Researcher: The target is RNA polymerase subunit sigma from Paenibacillus, possibly just one domain.

Target sequence: MLEECLIMMTPEEVIACNYKGIEGSFIHALHEENYFNPSSFKAYVQAITDLTPASEDVALDRTLMEQVFFTYSYILKSIMWHFDMNDRSMIENLPEEQLVEYVDRLEEVVRRFIRGGSAG

Starting minibinder: MSEELKEIIKELNEVMEKISKYAEGEEYEKLREALDAVIEKAKNGELLTHGDRFKVFDATQKAFAGVEVEDAIEVINLAKELNLTVLKLQPPN

Folding the sequences together gives this model.
Amino acid sequence: MLEECLIMMTPEEVIACNYKGIEGSFIHALHEENYFNPSSFKAYVQAITDLTPASEDVALDRTLMEQVFFTYSYILKSIMWHFDMNDRSMIENLPEEQLVEYVDRLEEVVRRFIRGGSAG
Amino acid sequence: MSEELKEIIKELNEVMEKISKYAEGEEYEKLREALDAVIEKAKNGELLTHGDRFKVFDATQKAFAGVEVEDAIEVINLAKELNLTVLKLQPPN
Repeated sequence: MLEECLIMMTPEEVIACNYKGIEGSFIHALHEENYFNPSSFKAYVQAITDLTPASEDVALDRTLMEQVFFTYSYILKSIMWHFDMNDRSMIENLPEEQLVEYVDRLEEVVRRFIRGGSAG
Repeated sequence: MSEELKEIIKELNEVMEKISKYAEGEEYEKLREALDAVIEKAKNGELLTHGDRFKVFDATQKAFAGVEVEDAIEVINLAKELNLTVLKLQPPN
């Protein structure tokens, strides 16, 4: 139900909402609630996937690229801070046993988005 | 070359100087080469492609591959700074 309602957002809107930390986004939960929401993480990853250009020769969209880089860097730092003994807040519901799988998936989709074209 | 482009190139070189404290040798040289290539496209008025951008991103990740855990936050910040500054070479859509 909720997932079907959120599908009405375009991939660009999903990425922008994460960049801005709008309620309902993965980043809002992570930053404002110190909570890892798997459903919104999946939506974020899918949005990046949907926007991956078909070719390396496509001119880049500066705004979209900036939003993905900023959010990607923030996610990585948040995870590092979670494990730092002098960190901000601990992240609730962080999937620690599967964390490598989540991080690898995020890195894979971000790399493909930045590169464009076929998997390399 | 415009004054804006000169300032962006100066920023890029300043970030590369900070990166040199964590990365050196062949992987640093490859990053320098990838960066110089996108700078040359910008000087020629050419738009950057995803492939151009990926070469800098990938070289940055490889340059930091050997970095110690206690430096991880700093190198994530430097990688972000470099990658976002490179995007300034491309005008907004």

Modeller: All structures and binding changes here are computed predictions, not laboratory measurements.

Researcher: Binder F54 rests against target R111, I114 and R115. Suppose F54D were present. Would this become a poorer binder?

Modeller: Yes, far poorer by prediction, with no reliable bound arrangement. Aspartate might seem suited to arginines, but the ring probably matters for covering their hydrocarbon stems and I114.

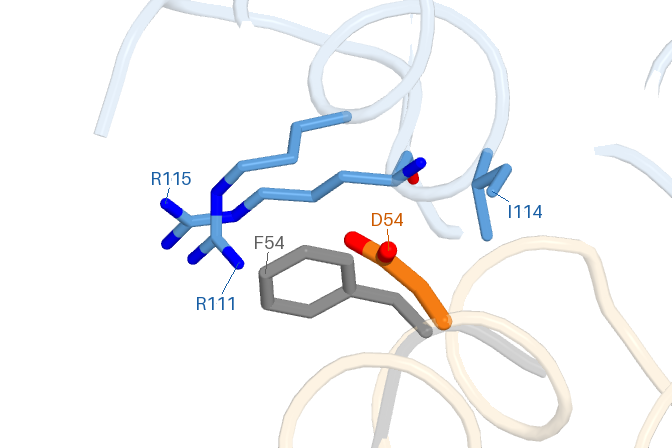
F54D overlaid on the parent's pose near R111, I114 and R115, with the old side chain gray, the new orange and target residues blue. These views use one predicted model apiece and draw its polar contacts as dashes; the text counts only contacts that most of the models share.

Researcher: Binder N77 hydrogen-bonds to target K77, and binder L87 lies against target L60, M65, E66 and F69. Do N77Q and L87S together weaken the hold?

Modeller: Yes, the predicted hold is greatly reduced, and the binder's placement is uncertain. Serine would leave a largely greasy patch uncovered, though either change could be responsible.

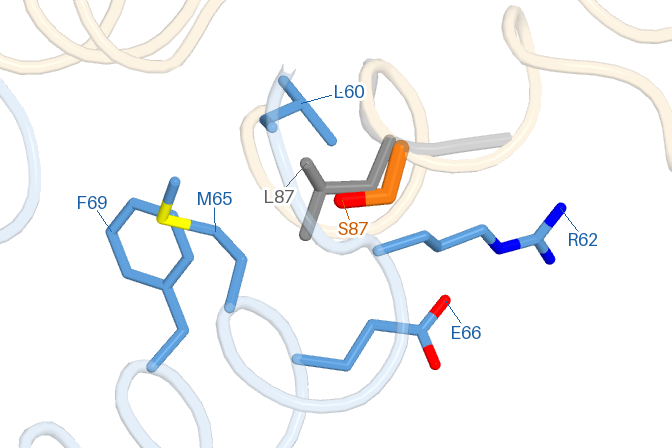
L87S overlaid on the parent's pose near target L60, M65, E66 and F69.

Researcher: Binder I73 touches target K77, M80 and W81, while binder K88 only grazes target R62. Is binding preserved with I73F and K88L?

Modeller: No, predicted binding falls sharply, leaving no dependable pose. Phenylalanine may be too bulky beside W81, but its effect is inseparable from that of K88L.

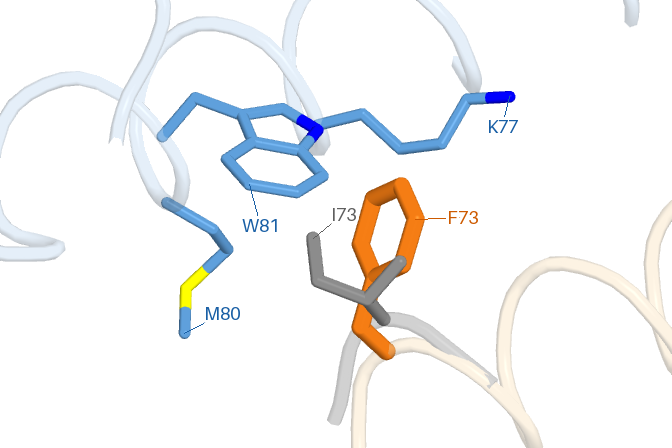
I73F overlaid on the parent's pose near target K77, M80 and W81.

Researcher: Binder Q61 hydrogen-bonds to target E107 and R111. Does Q61I improve recognition?

Modeller: No, modelled recognition is far worse. Isoleucine makes no lasting target contact, and binder F57 loses touch with R111. Glutamine's amide can both donate and accept hydrogen bonds, which probably suits this oppositely charged pair.

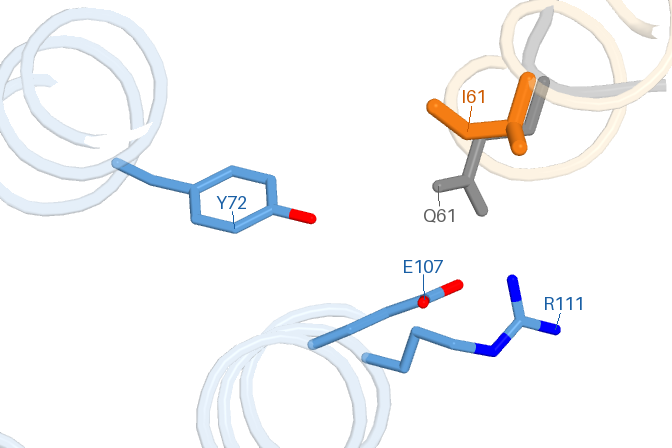
Q61I with target Y72, E107 and R111.

Researcher: Suppose Q61M replaced that same hydrogen-bonding glutamine. Would the binder be poorer?

Modeller: Yes, it is predicted to be poorer, though less drastically. Methionine also finds no stable partner, and binder N93 stops resting on target D61. Its flexibility may be easier to accommodate, but neither replacement supplies the amide.

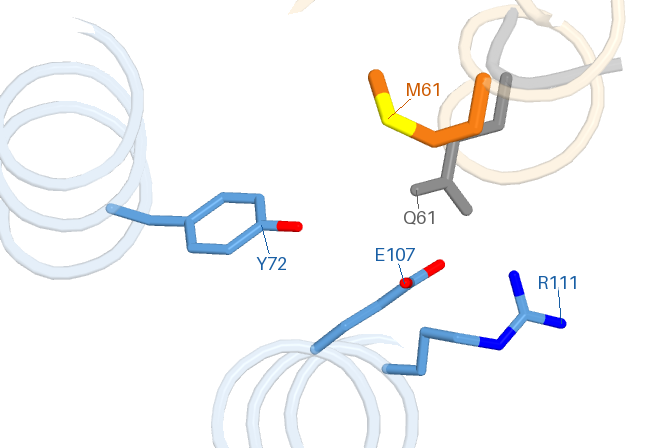
Q61M with target Y72, E107 and R111.

Researcher: Does F54E, replacing the ring against target R111, I114 and R115, reduce the hold?

Modeller: Yes, the computed hold is much weaker, with no trustworthy pose. Even with a longer reach than aspartate, an acid apparently cannot replace the ring's packing.

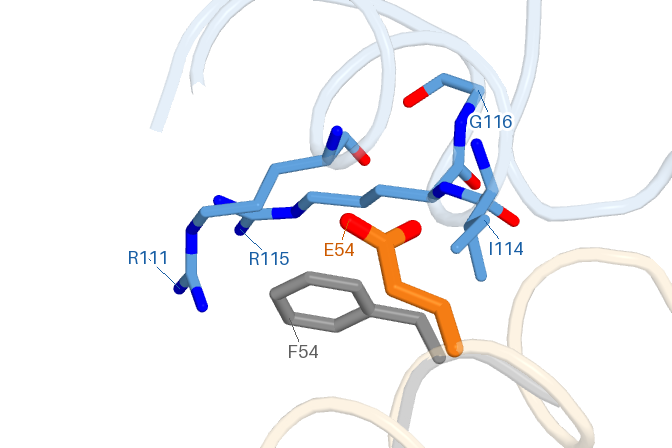
F54E overlaid on the parent's pose near target R111, I114 and R115.

Researcher: Is binding preserved with L87F, at the leucine touching target L60, M65, E66 and F69?

Modeller: No, it is predicted to drop steeply, and the binder has no well-defined position. Phenylalanine is hydrophobic too, so size and shape probably matter here.

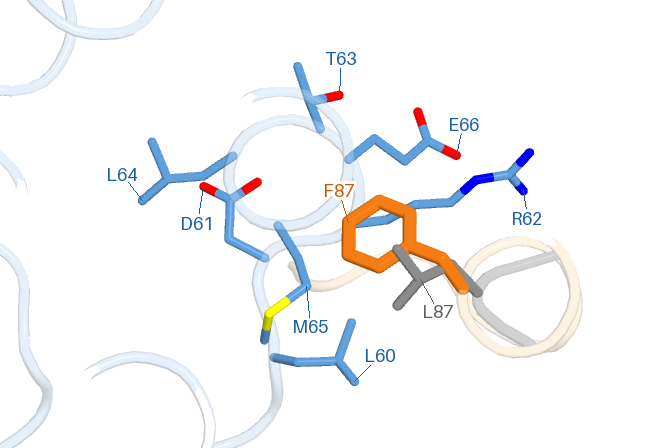
L87F overlaid on the parent's pose near target L60, M65 and E66.

Researcher: Binder G51 makes a backbone hydrogen bond with target E56, and binder D58 a salt bridge with target R111. Do G51R and D58W together improve recognition?

Modeller: No, predicted recognition worsens greatly, without a credible pose. Arginine may crowd the close backbone approach, and tryptophan cannot form the salt bridge. Either could explain it.

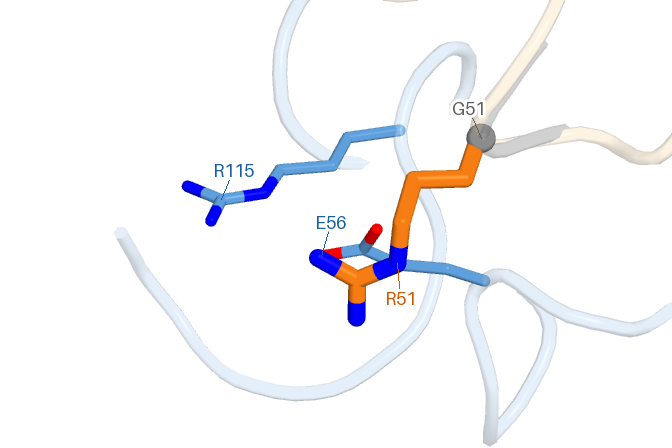
G51R overlaid on the parent's pose near target E56 and R115.

Researcher: Binder L48 touches target L60 and shares a backbone hydrogen bond with it. Suppose L48T came with F54M, at the ring beside target R111, I114 and R115. Would the binder be poorer?

Modeller: Yes, much poorer in the prediction, with its placement unresolved. Methionine may lack the ring's broad surface, but threonine could also cost packing on L60.

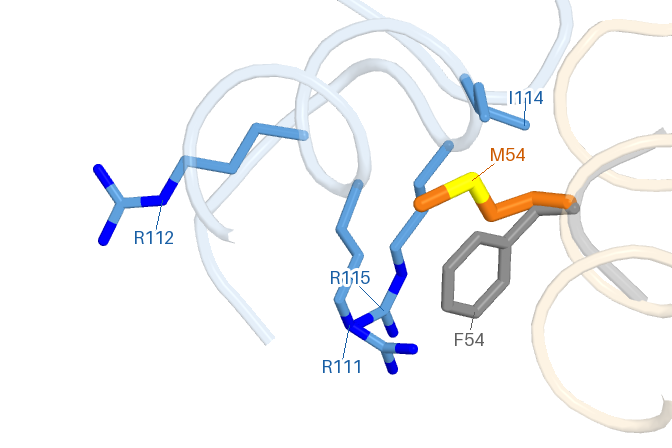
F54M overlaid on the parent's pose near target R111, I114 and R115.

Researcher: Binder D58 pairs with target R111, and binder N93 touches and hydrogen-bonds to target D61. Do D58E and N93Q reduce the hold?

Modeller: Yes, the modelled hold is greatly reduced. E58 only brushes R111, and Q93 has no consistent contact. Binder F57 also loses R111, and binder Q61 its bond to target E107. Each change adds one carbon to the same chemistry, so reach seems important at one or both sites.

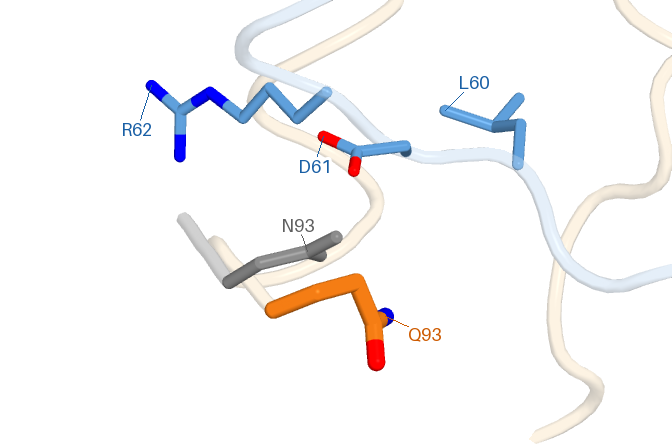
N93Q with target L60, D61 and R62.

Researcher: Binder A72 touches target M80, and binder L84 touches target E66. Is binding preserved with A72L and L84I?

Modeller: No, predicted binding is far weaker, and no pose is convincing. Isoleucine branches close to the backbone and may fit the helix poorly, but this design cannot separate the changes.

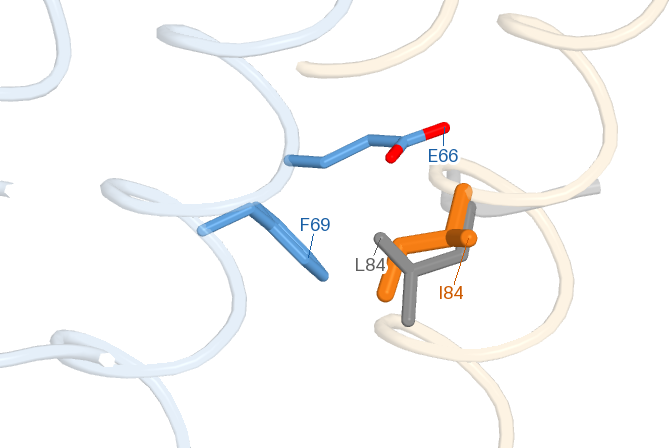
L84I with target E66 and F69.

Researcher: Does L84K alone, at that leucine against target E66, improve recognition?

Modeller: No, computed recognition is much worse, with no settled pose. A salt bridge to E66 is conceivable, but leucine's nonpolar packing probably matters more.

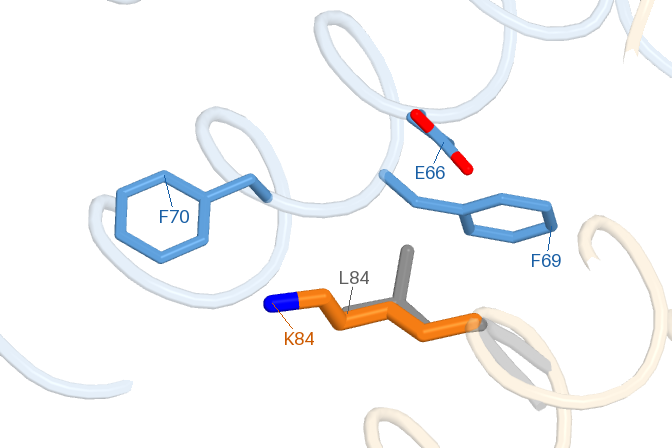
L84K overlaid on the parent's pose near target E66, F69 and F70.

Researcher: Binder Q90 rests on target L60, hydrogen-bonds to its backbone, and uses its own backbone to bond to target R62. Suppose Q90N joined L84H, beside target E66. Would the binder be poorer?

Modeller: Yes, far poorer as modelled, and it cannot be placed reliably. Losing L84 again is a plausible cause, though the shorter asparagine might also miss L60.

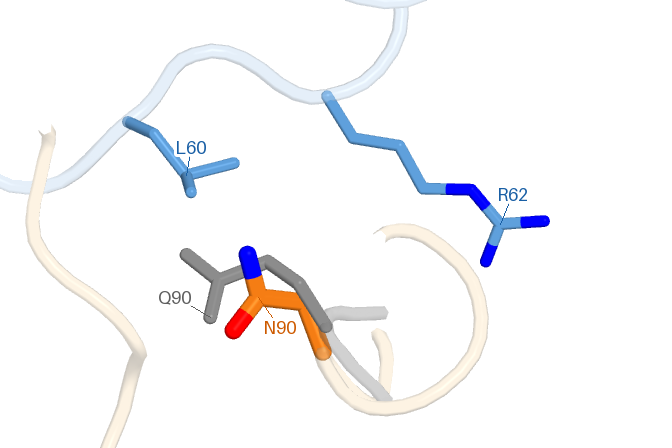
Q90N overlaid on the parent's pose near target L60 and R62.

Researcher: Binder F57 sits among target F69, Y72, R111 and I114. Does F57I reduce the hold?

Modeller: Yes, the predicted hold is much reduced. Isoleucine keeps only F69 and I114. Nearby contacts shift too: binder R53 and L87 lose F69 while K80 gains it, and binder I76 trades target S73 for M80. The ring probably spans a gap that isoleucine cannot fill.

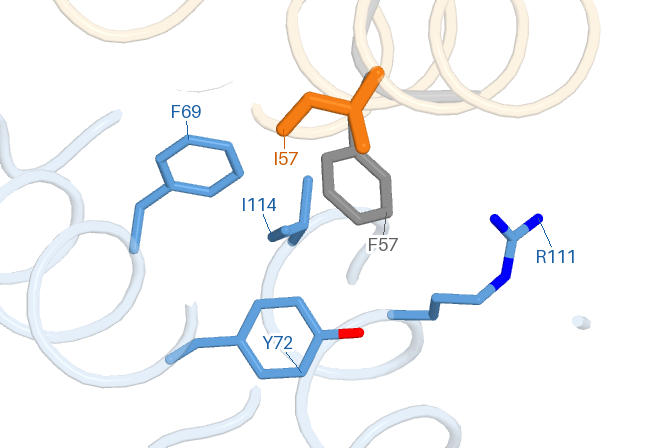
F57I with target F69, Y72, R111 and I114.

Researcher: Binder A72 touches target M80, and binder N83 touches target F69. Is binding preserved with A72L and N83H?

Modeller: Preserved and improved, according to the prediction, so this design becomes the parent. L72 and H83 keep the same partners, perhaps covering them more fully, though neither earns the credit alone. A72L is evidently tolerable here, which casts suspicion on L84I in the earlier pair.

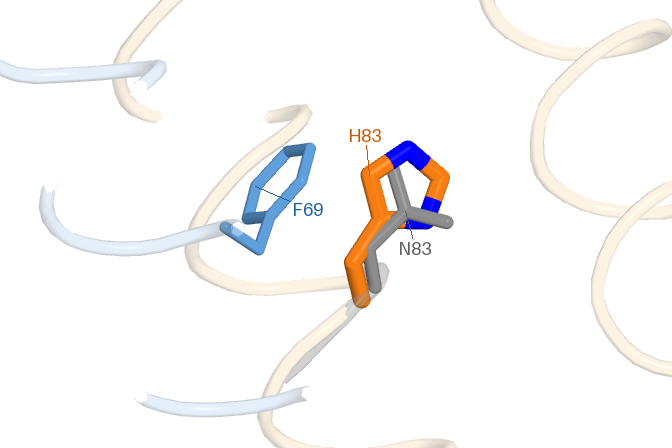
N83H with target F69.

Researcher: In this parent, binder H50 touches target P53, E56, V58, L60, F113, I114 and R115, and hydrogen-bonds to the backbones of E56, V58, F113 and I114. Does H50N improve recognition?

Modeller: Yes, predicted recognition improves, and H50N joins the parent. N50 bonds to the E56 and V58 backbone and touches E56, L60 and R115. Binder F57 gains target V110 and binder L84 gains target F69, while binder L48 loses L60 and T49 its bond to E56. The smaller residue may let the helices settle more snugly despite those losses.

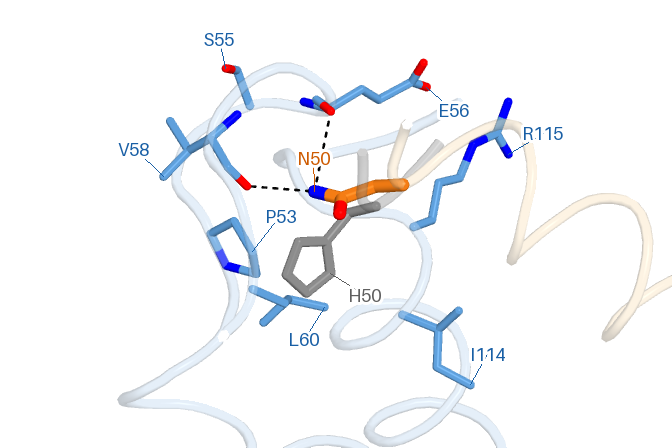
H50N with target P53, E56, V58, L60, I114 and R115.

Researcher: Binder E24, in a loop, has no persistent target contact. Suppose E24D were present. Would the binder be poorer?

Modeller: No, it is predicted to be about as good, and the parent stays. D24 also makes no lasting contact, which probably explains the indifference.

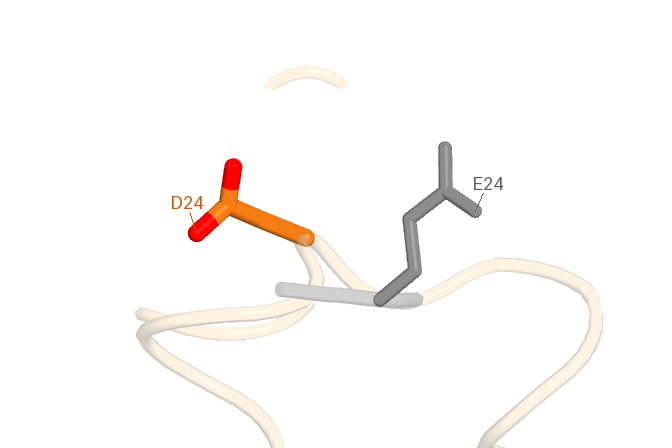
E24D, with no target residue close enough to draw.

Researcher: Binder N77 touches and hydrogen-bonds to target K77. Does N77D reduce the hold?

Modeller: No, the modelled hold is essentially unaffected, and the change is not kept. Aspartate still touches K77 and now forms a salt bridge. The cost of shedding water around the charges may offset their attraction.

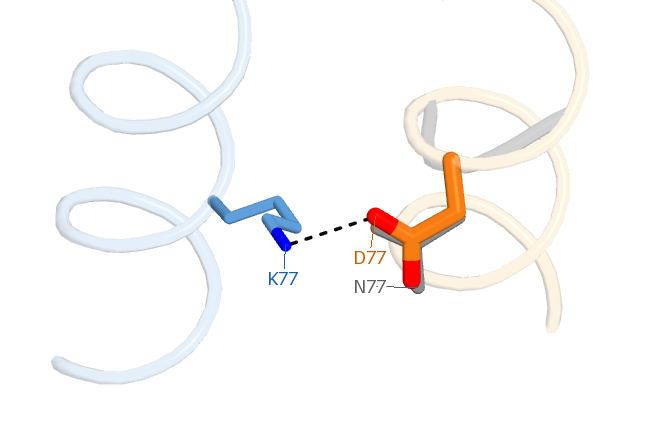
N77D with target K77.

Researcher: Binder E26, in the second helix, has no regular target partner. Is binding preserved with E26G?

Modeller: Yes, essentially preserved in the prediction, and the parent is unchanged. Glycine can loosen a helix, but this one makes no stable target contact either, and the interface seems undisturbed.

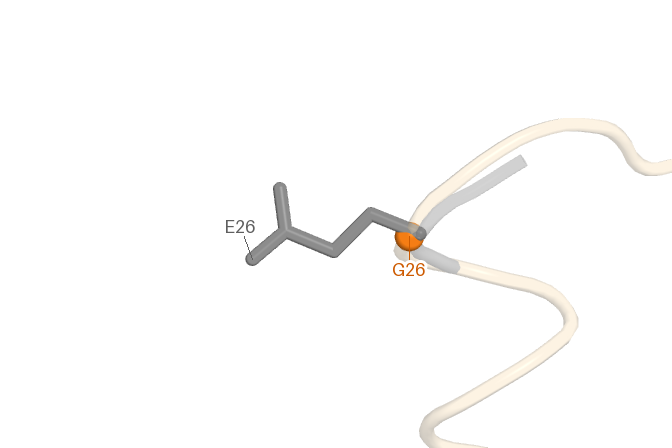
E26G, with no target residue close enough to draw.

Researcher: Which design is best overall, and what does this target want?

Modeller: The best carries H50N, A72L and N83H. It is predicted to bind far better than the start, with a confidently modelled interface.

Final sequence: MSEELKEIIKELNEVMEKISKYAEGEEYEKLREALDAVIEKAKNGELLTNGDRFKVFDATQKAFAGVEVEDLIEVINLAKELHLTVLKLQPPN

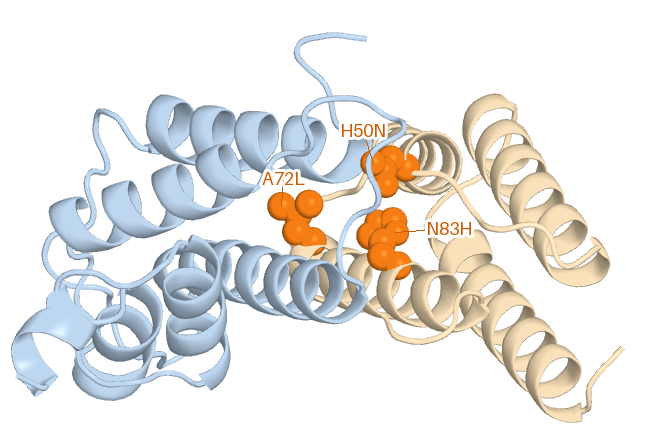
The final complex, with the target pale blue, the binder pale orange and side chains differing from the start as orange spheres.

Modeller: The predictions favor an interface carried mainly by the binder's third and fourth helices. The third presents aromatic F54 and F57 to the target surface around F69, R111, I114 and R115. Beside them, Q61's amide bridges target E107 and R111, and D58 pairs with R111. At binder position 50, asparagine is preferred over histidine against the target's E56 to V58 backbone.

On the fourth helix, they favor leucines at 84 and 87 against the target's M65, E66 and F69 patch, and L72 with H83 as a pair. Binder I73 and I76 cover the region around target K77, although neither is tested alone. Binder position 77 accepts asparagine or aspartate.

They argue against trading F54 or L84 for a charge, even near an opposite one, and against shrinking F57, enlarging L87 or making Q61 hydrophobic.